The target is an anti-anti-sigma factor from Lentzea.

Target sequence: MSRQSDGGVSVLTARAVDHDGIAVVVVSGEIDRITENSPLDEAFFAVRQSPAGLVIDLDGVTFFGSAGINMLVAVRREAASAGVPFAVVAETRLVLRPLEVSGVDALLSVHPALPDALAALRSAQPSPR

Starting minibinder: SFYAYVASKAGLLPLLSEEDYEIFQLLLDIMHDAGKSGSEDSRIIYRRPEKVIREIIEKVEKR

All structures and outcomes here are computed rather than measured, with each edit's effect inferred from how a model rates the predicted interface.

The first design, I30→F + D41→Y + R48→Q, is expected to be a weaker binder than the start. Originally, I30 on binder helix 2 rests against target S66 and I69. On helix 3, D41 forms a salt bridge with target R76, and R48 lies over target S102 and G103. The model cannot place the variant reliably, and no single edit can be blamed. The start remains the incumbent, the best design so far, against which the next is built and judged.

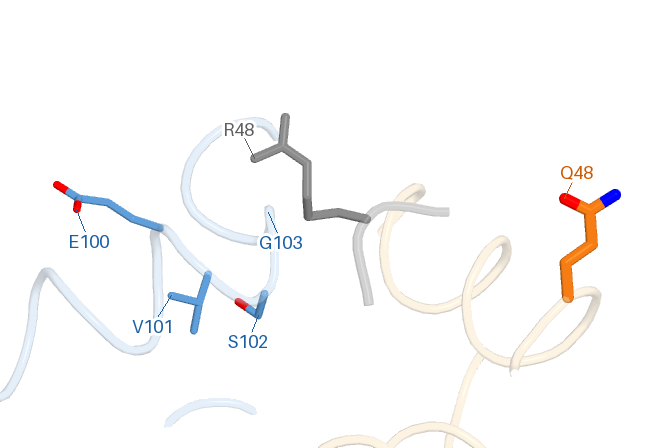
R48→Q overlaid on the earlier pose near target E100, V101, S102 and G103, with the old side chain gray, the new one orange and target residues blue. These views use one predicted model apiece and draw its polar contacts as dashes; the text follows the consensus of the predictions, so the two can differ.

L27→Q is predicted to weaken binding. The helix 2 leucine sits against target V101 and S102, whereas the glutamine variant has no dependable placement. A polar amide is probably a poor partner for valine's methyl groups.

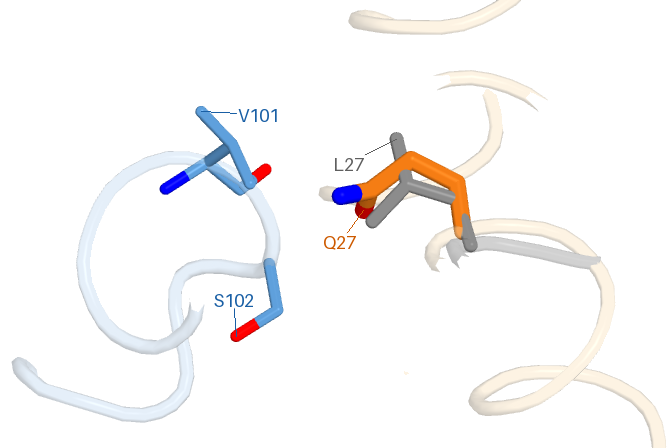
L27→Q on the earlier pose, beside target V101 and S102.

With R48→N, predicted binding is weaker. Arginine reaches target S102 and G103, where a helix gives way to a loop. Asparagine may be too short to do so, though the new complex is too uncertain to show this.

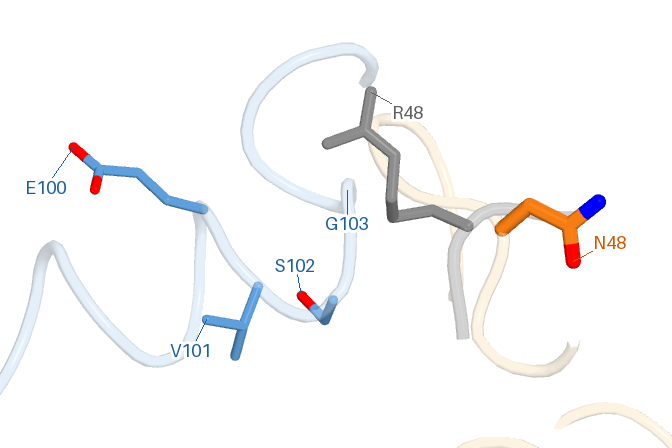
R48→N on the earlier pose, near target E100 through G103.

L26→N makes the design less likely to bind, by the model. On helix 2, L26 covers target G65, S66 and P98; with asparagine, the binder's position is unresolved. Glycine and proline offer a surface that plausibly prefers a larger, nonpolar neighbor.

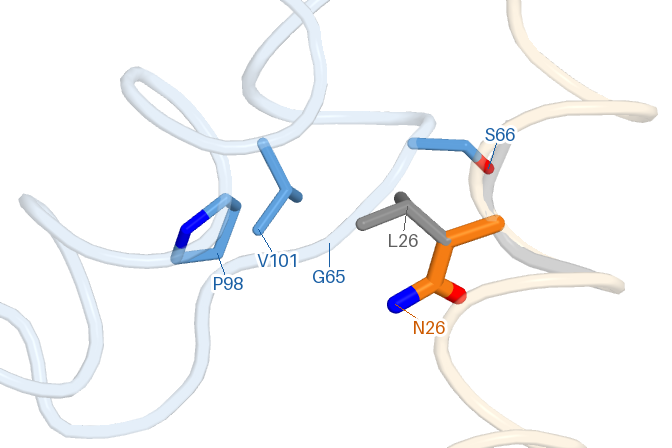
L26→N on the earlier pose, with target G65, S66, P98 and V101.

D41→E leaves predicted binding about the same. Glutamate keeps the charge but loses the salt bridge to target R76, and binder P49 leaves target S102. The contacts do not explain why these losses cost so little. The start is still the incumbent.

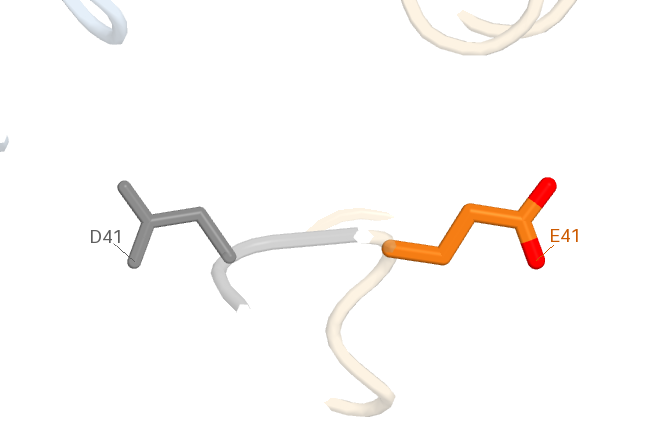
D41→E with the old binder laid onto the new pose and no target residue near enough to draw.

E19→W + D29→E is expected to give a weaker binder. On helix 2, E19 pairs with target R97, while D29 only grazes target S66. Tryptophan cannot form that salt bridge, a possible cause, but the edits come together and the variant's docking is uncertain.

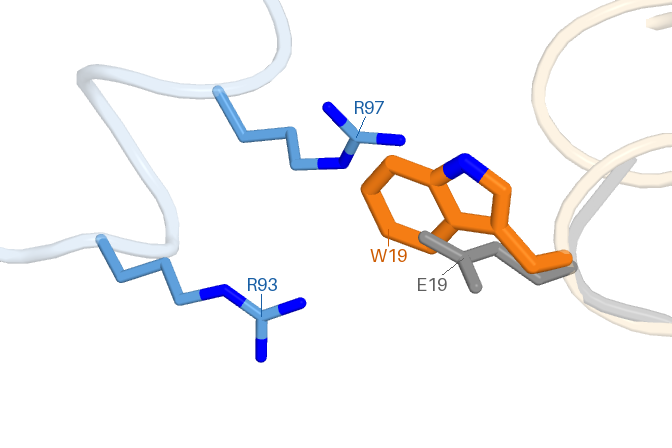
E19→W on the earlier pose, next to target R93 and R97.

R48→K + P49→A is predicted to strengthen binding. Lysine keeps arginine's contacts with target S102 and G103, alanine gives up proline's contact with S102, and binder D41 gains target L107. Lysine may fit better, or removing proline may steady helix 3; this design cannot separate the two. Both edits are carried forward.

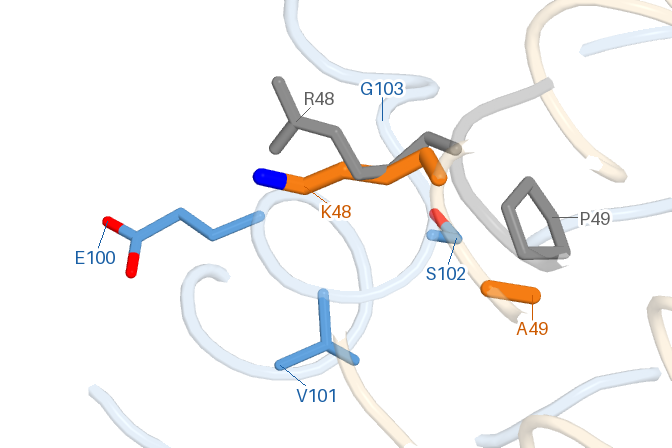
R48→K + P49→A alongside target E100, V101, S102 and G103.

After I30→V, predicted binding is far stronger. In the incumbent, isoleucine touches target I69; valine, one carbon smaller, touches target S66 instead. The smaller side chain may let helix 2 settle more comfortably, although this exchange of contacts hardly explains so large a gain. V30 joins the incumbent.

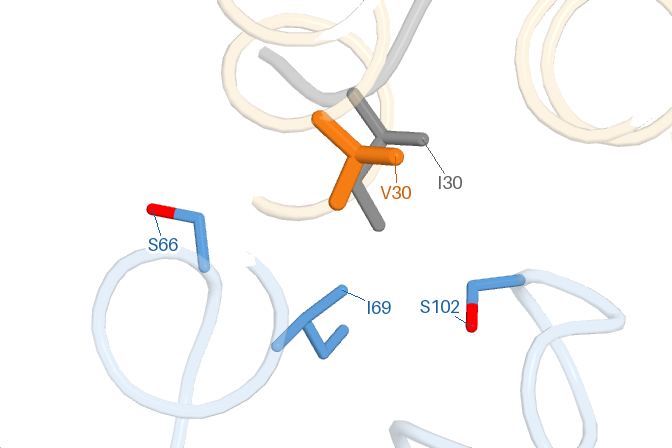
I30→V with target S66, I69 and S102.

The D41→R design is far less likely to bind, by the model. Aspartate makes a salt bridge to target R76 and touches target L107, while the arginine variant finds no convincing orientation. Reversing the charge probably turns attraction to R76 into repulsion. D41 stays.

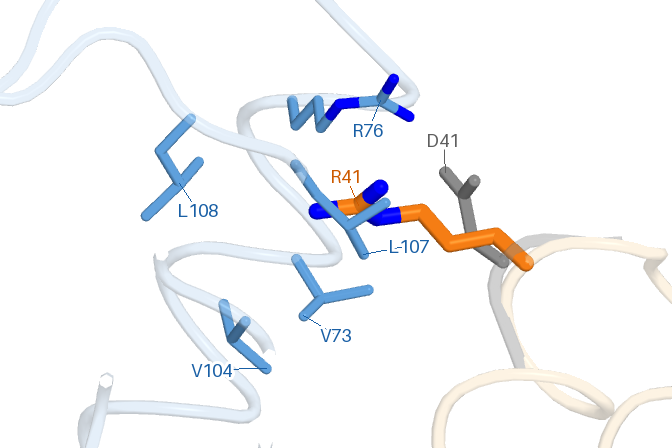
D41→R on the earlier pose, among target V73, R76, V104, L107 and L108.

L26→F is expected to make a stronger binder. Phenylalanine retains leucine's contacts with target G65, S66 and P98 and adds I69, V101 and S102. Elsewhere, binder K48 gains target V101, and binder I45 loses target V73. The broad, nonpolar ring appears to span the surface between two target helices more fully than leucine does. This design becomes the incumbent.

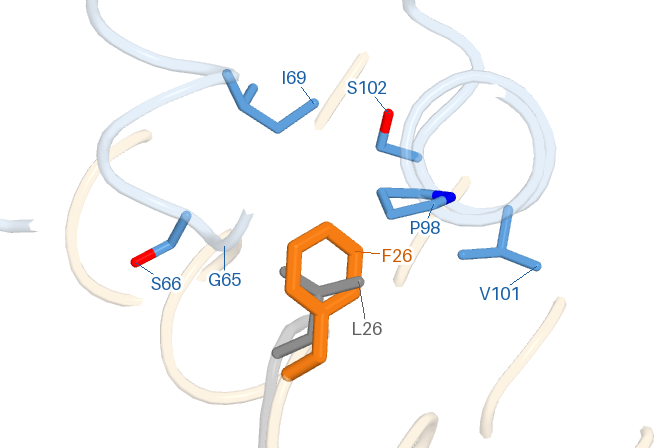
L26→F amid target G65, S66, I69, P98, V101 and S102.

S39→D brings no appreciable change in predicted binding. In the incumbent, this loop serine has no lasting contact with the target, whereas aspartate forms a salt bridge with target R77. Such a pair need not help, perhaps because the charges must give up favorable interactions with water. The edit is not kept.

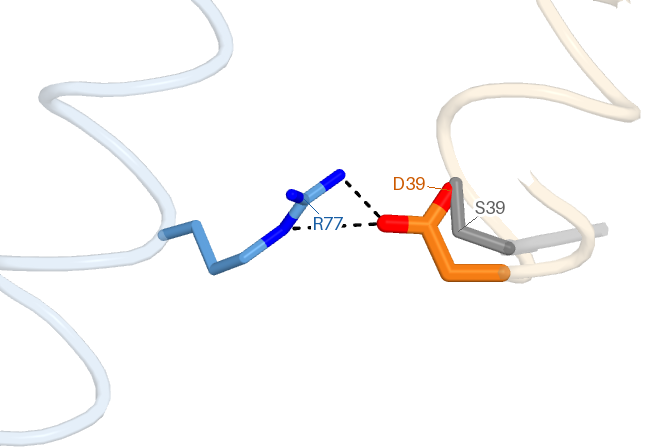
S39→D beside target R77.

K48→R is predicted to weaken binding greatly. Lysine lies against target V101, S102 and G103. Arginine still covers the last two and donates hydrogen bonds to the backbone of target E100 and V101, so the contacts alone do not explain the drop. Its bulkier tip may be harder to accommodate. The incumbent keeps lysine.

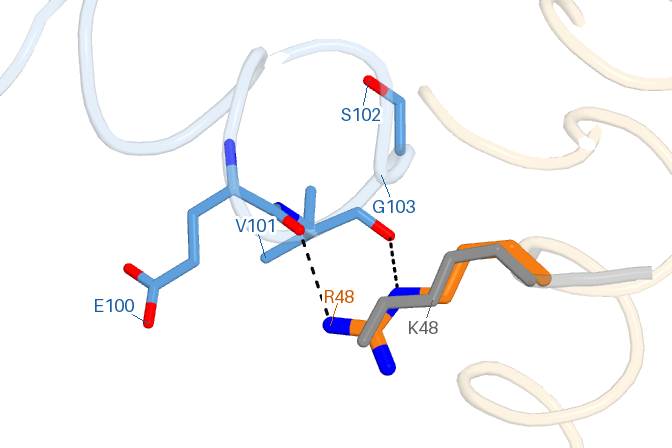
K48→R near target E100, V101, S102 and G103.

With D33→N + A49→S + E50→A, the design is more likely to bind, by the model. On helix 2, binder D33 has a salt bridge to target R33 and a hydrogen bond to target N70; asparagine simply rests against N70. On helix 3, S49 brushes target V101 and S102 where alanine had no regular partner, and position 50 makes no persistent contact either way. Binder V30 gains target I69, and binder I44 gains target L107. That nonpolar packing may outweigh the lost polar bonds, but no single edit can take the credit. All three are carried forward.

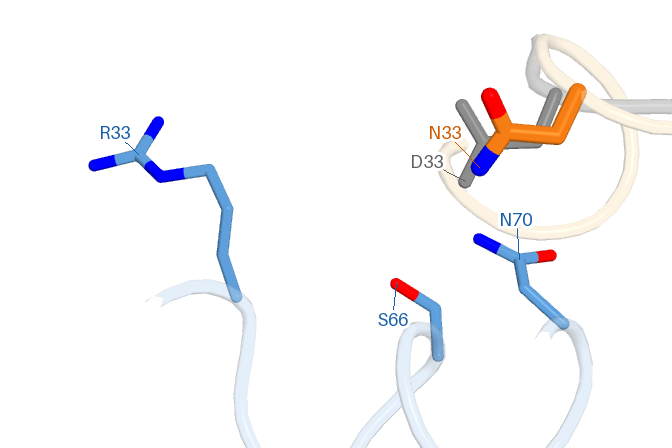
Binder edit D33→N with target R33, S66 and N70.

Predicted binding is much weaker with V30→F + D41→M. V30 fits against target S66 and I69, and D41 contacts target R76 and L107. A ring could crowd the valine's site, and methionine cannot pair with the charge of R76. Either could matter, as the model offers no trustworthy arrangement for the variant.

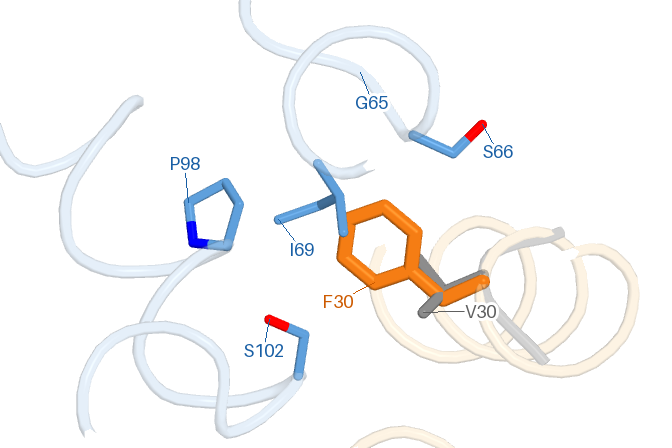
V30→F on the earlier pose, with target G65, S66, I69, P98 and S102.

The L27→W + K48→V design is expected to be a far weaker binder. L27 and K48 converge on target V101 and S102 from different helices, with lysine also reaching G103. Tryptophan may be too bulky and valine too short, though the resulting complex is too poorly defined to tell.

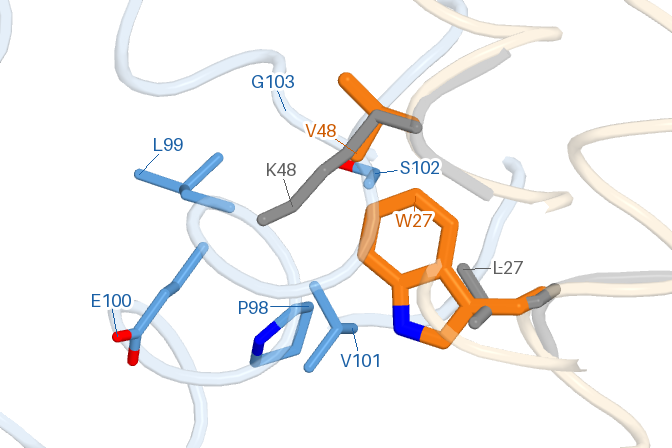
L27→W + K48→V on the earlier pose, along target P98 through G103.

F26→L + L27→K + N33→D is predicted to weaken binding sharply. In the incumbent, F26 spans target G65, S66, I69, P98 and V101, L27 meets target V101 and S102, and N33 touches target N70. The variant cannot be placed with any certainty. It gives up the ring that helped earlier and puts a charge beside a valine, both plausible costs, but each edit's share is unknown.

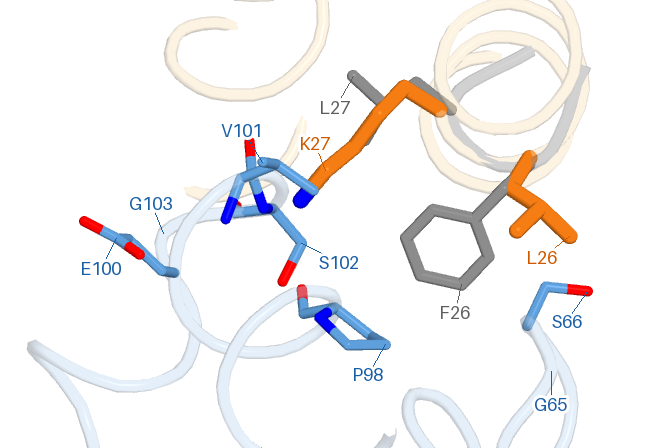
F26→L + L27→K on the earlier pose, near target G65, S66, P98 and E100 through G103.

With V60→A, predicted binding is essentially unchanged. Neither side chain, near the end of helix 3, holds a contact with the target, which probably explains the indifference. The incumbent stands.

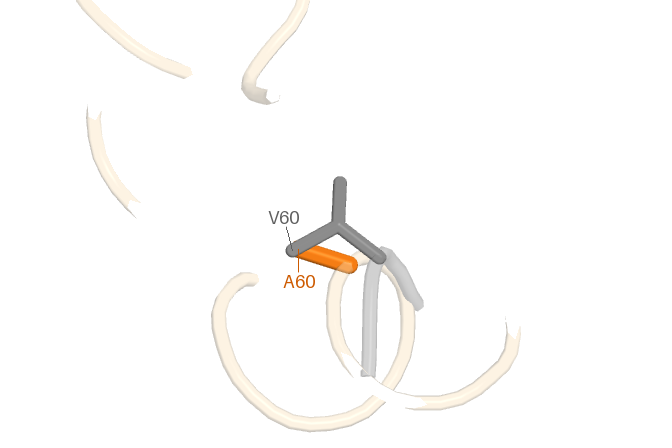
V60→A, with no target residue close enough to show.

The I44→H design is about as likely to bind as the incumbent, by the model. On helix 3, histidine preserves isoleucine's contact with target L107 and adds a hydrogen bond to the backbone of target G103. The new bond may just offset the cost of a more polar side chain beside leucine. I44 is retained.

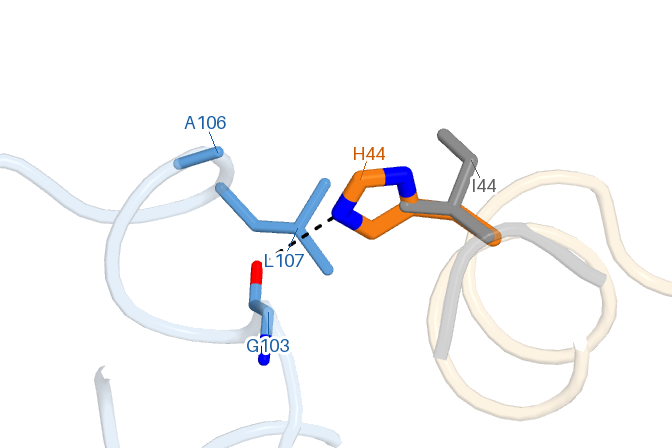
I44→H next to target G103, A106 and L107.

D20→N + L27→M + I45→V is expected to yield a much weaker binder. D20 on helix 2 has no consistent target partner, L27 meets target V101 and S102, and I45 on helix 3 lies against target V104 and L107. Each edit looks mild, yet together they leave the binding mode in doubt. Altered packing at 27 or 45 is a reasonable suspicion, but neither is isolated.

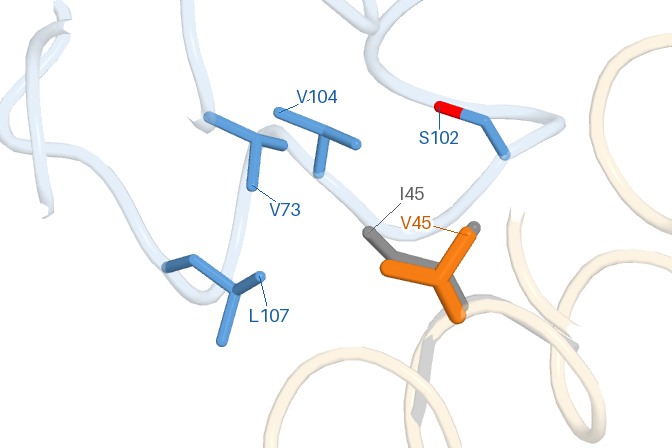
I45→V on the earlier pose, among target V73, S102, V104 and L107.

The best design overall carries L26→F + I30→V + D33→N + R48→K + P49→S + E50→A. Its predicted binding is far stronger than the start's, and the model is confident of its interface.

Final minibinder: SFYAYVASKAGLLPLLSEEDYEIFQFLLDVMHNAGKSGSEDSRIIYRKSAKVIREIIEKVEKR

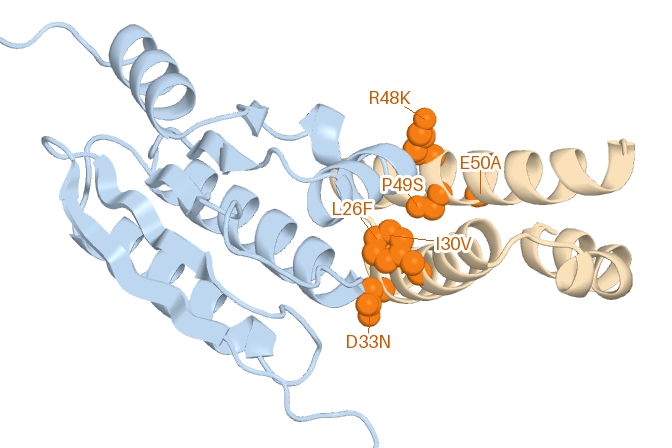
The whole final complex, with the target pale blue, the binder pale orange and side chains that differ from the start as orange spheres.

The predictions favor a binder whose helices 2 and 3 lay closely fitted, mostly nonpolar side chains around target V101 and S102. On helix 2, that means an aromatic ring at 26 reaching across to target G65, I69 and P98, leucine at 27, and a small valine at 30 against target S66 and I69. On helix 3, lysine is preferred at 48, even over arginine. Binder I44 and I45 cover target L107, with histidine tolerated at 44. Binder I23 and V52 also touch target V101, though neither was varied, and N33, adopted with other edits, meets target N70.

Around this core, acidic binder residues face target arginines: E19 pairs with R93 and R97, and D41 with R76. The predictions disfavor a positive charge at 41, polar amides at 26 or 27, and asparagine at 48. Bulky rings at 27 or 30 also look risky, although they appear only alongside other edits. Extra salt bridges and hydrogen bonds bring no dependable gain in predicted binding, which seems to respond more to side chains of the right size and shape.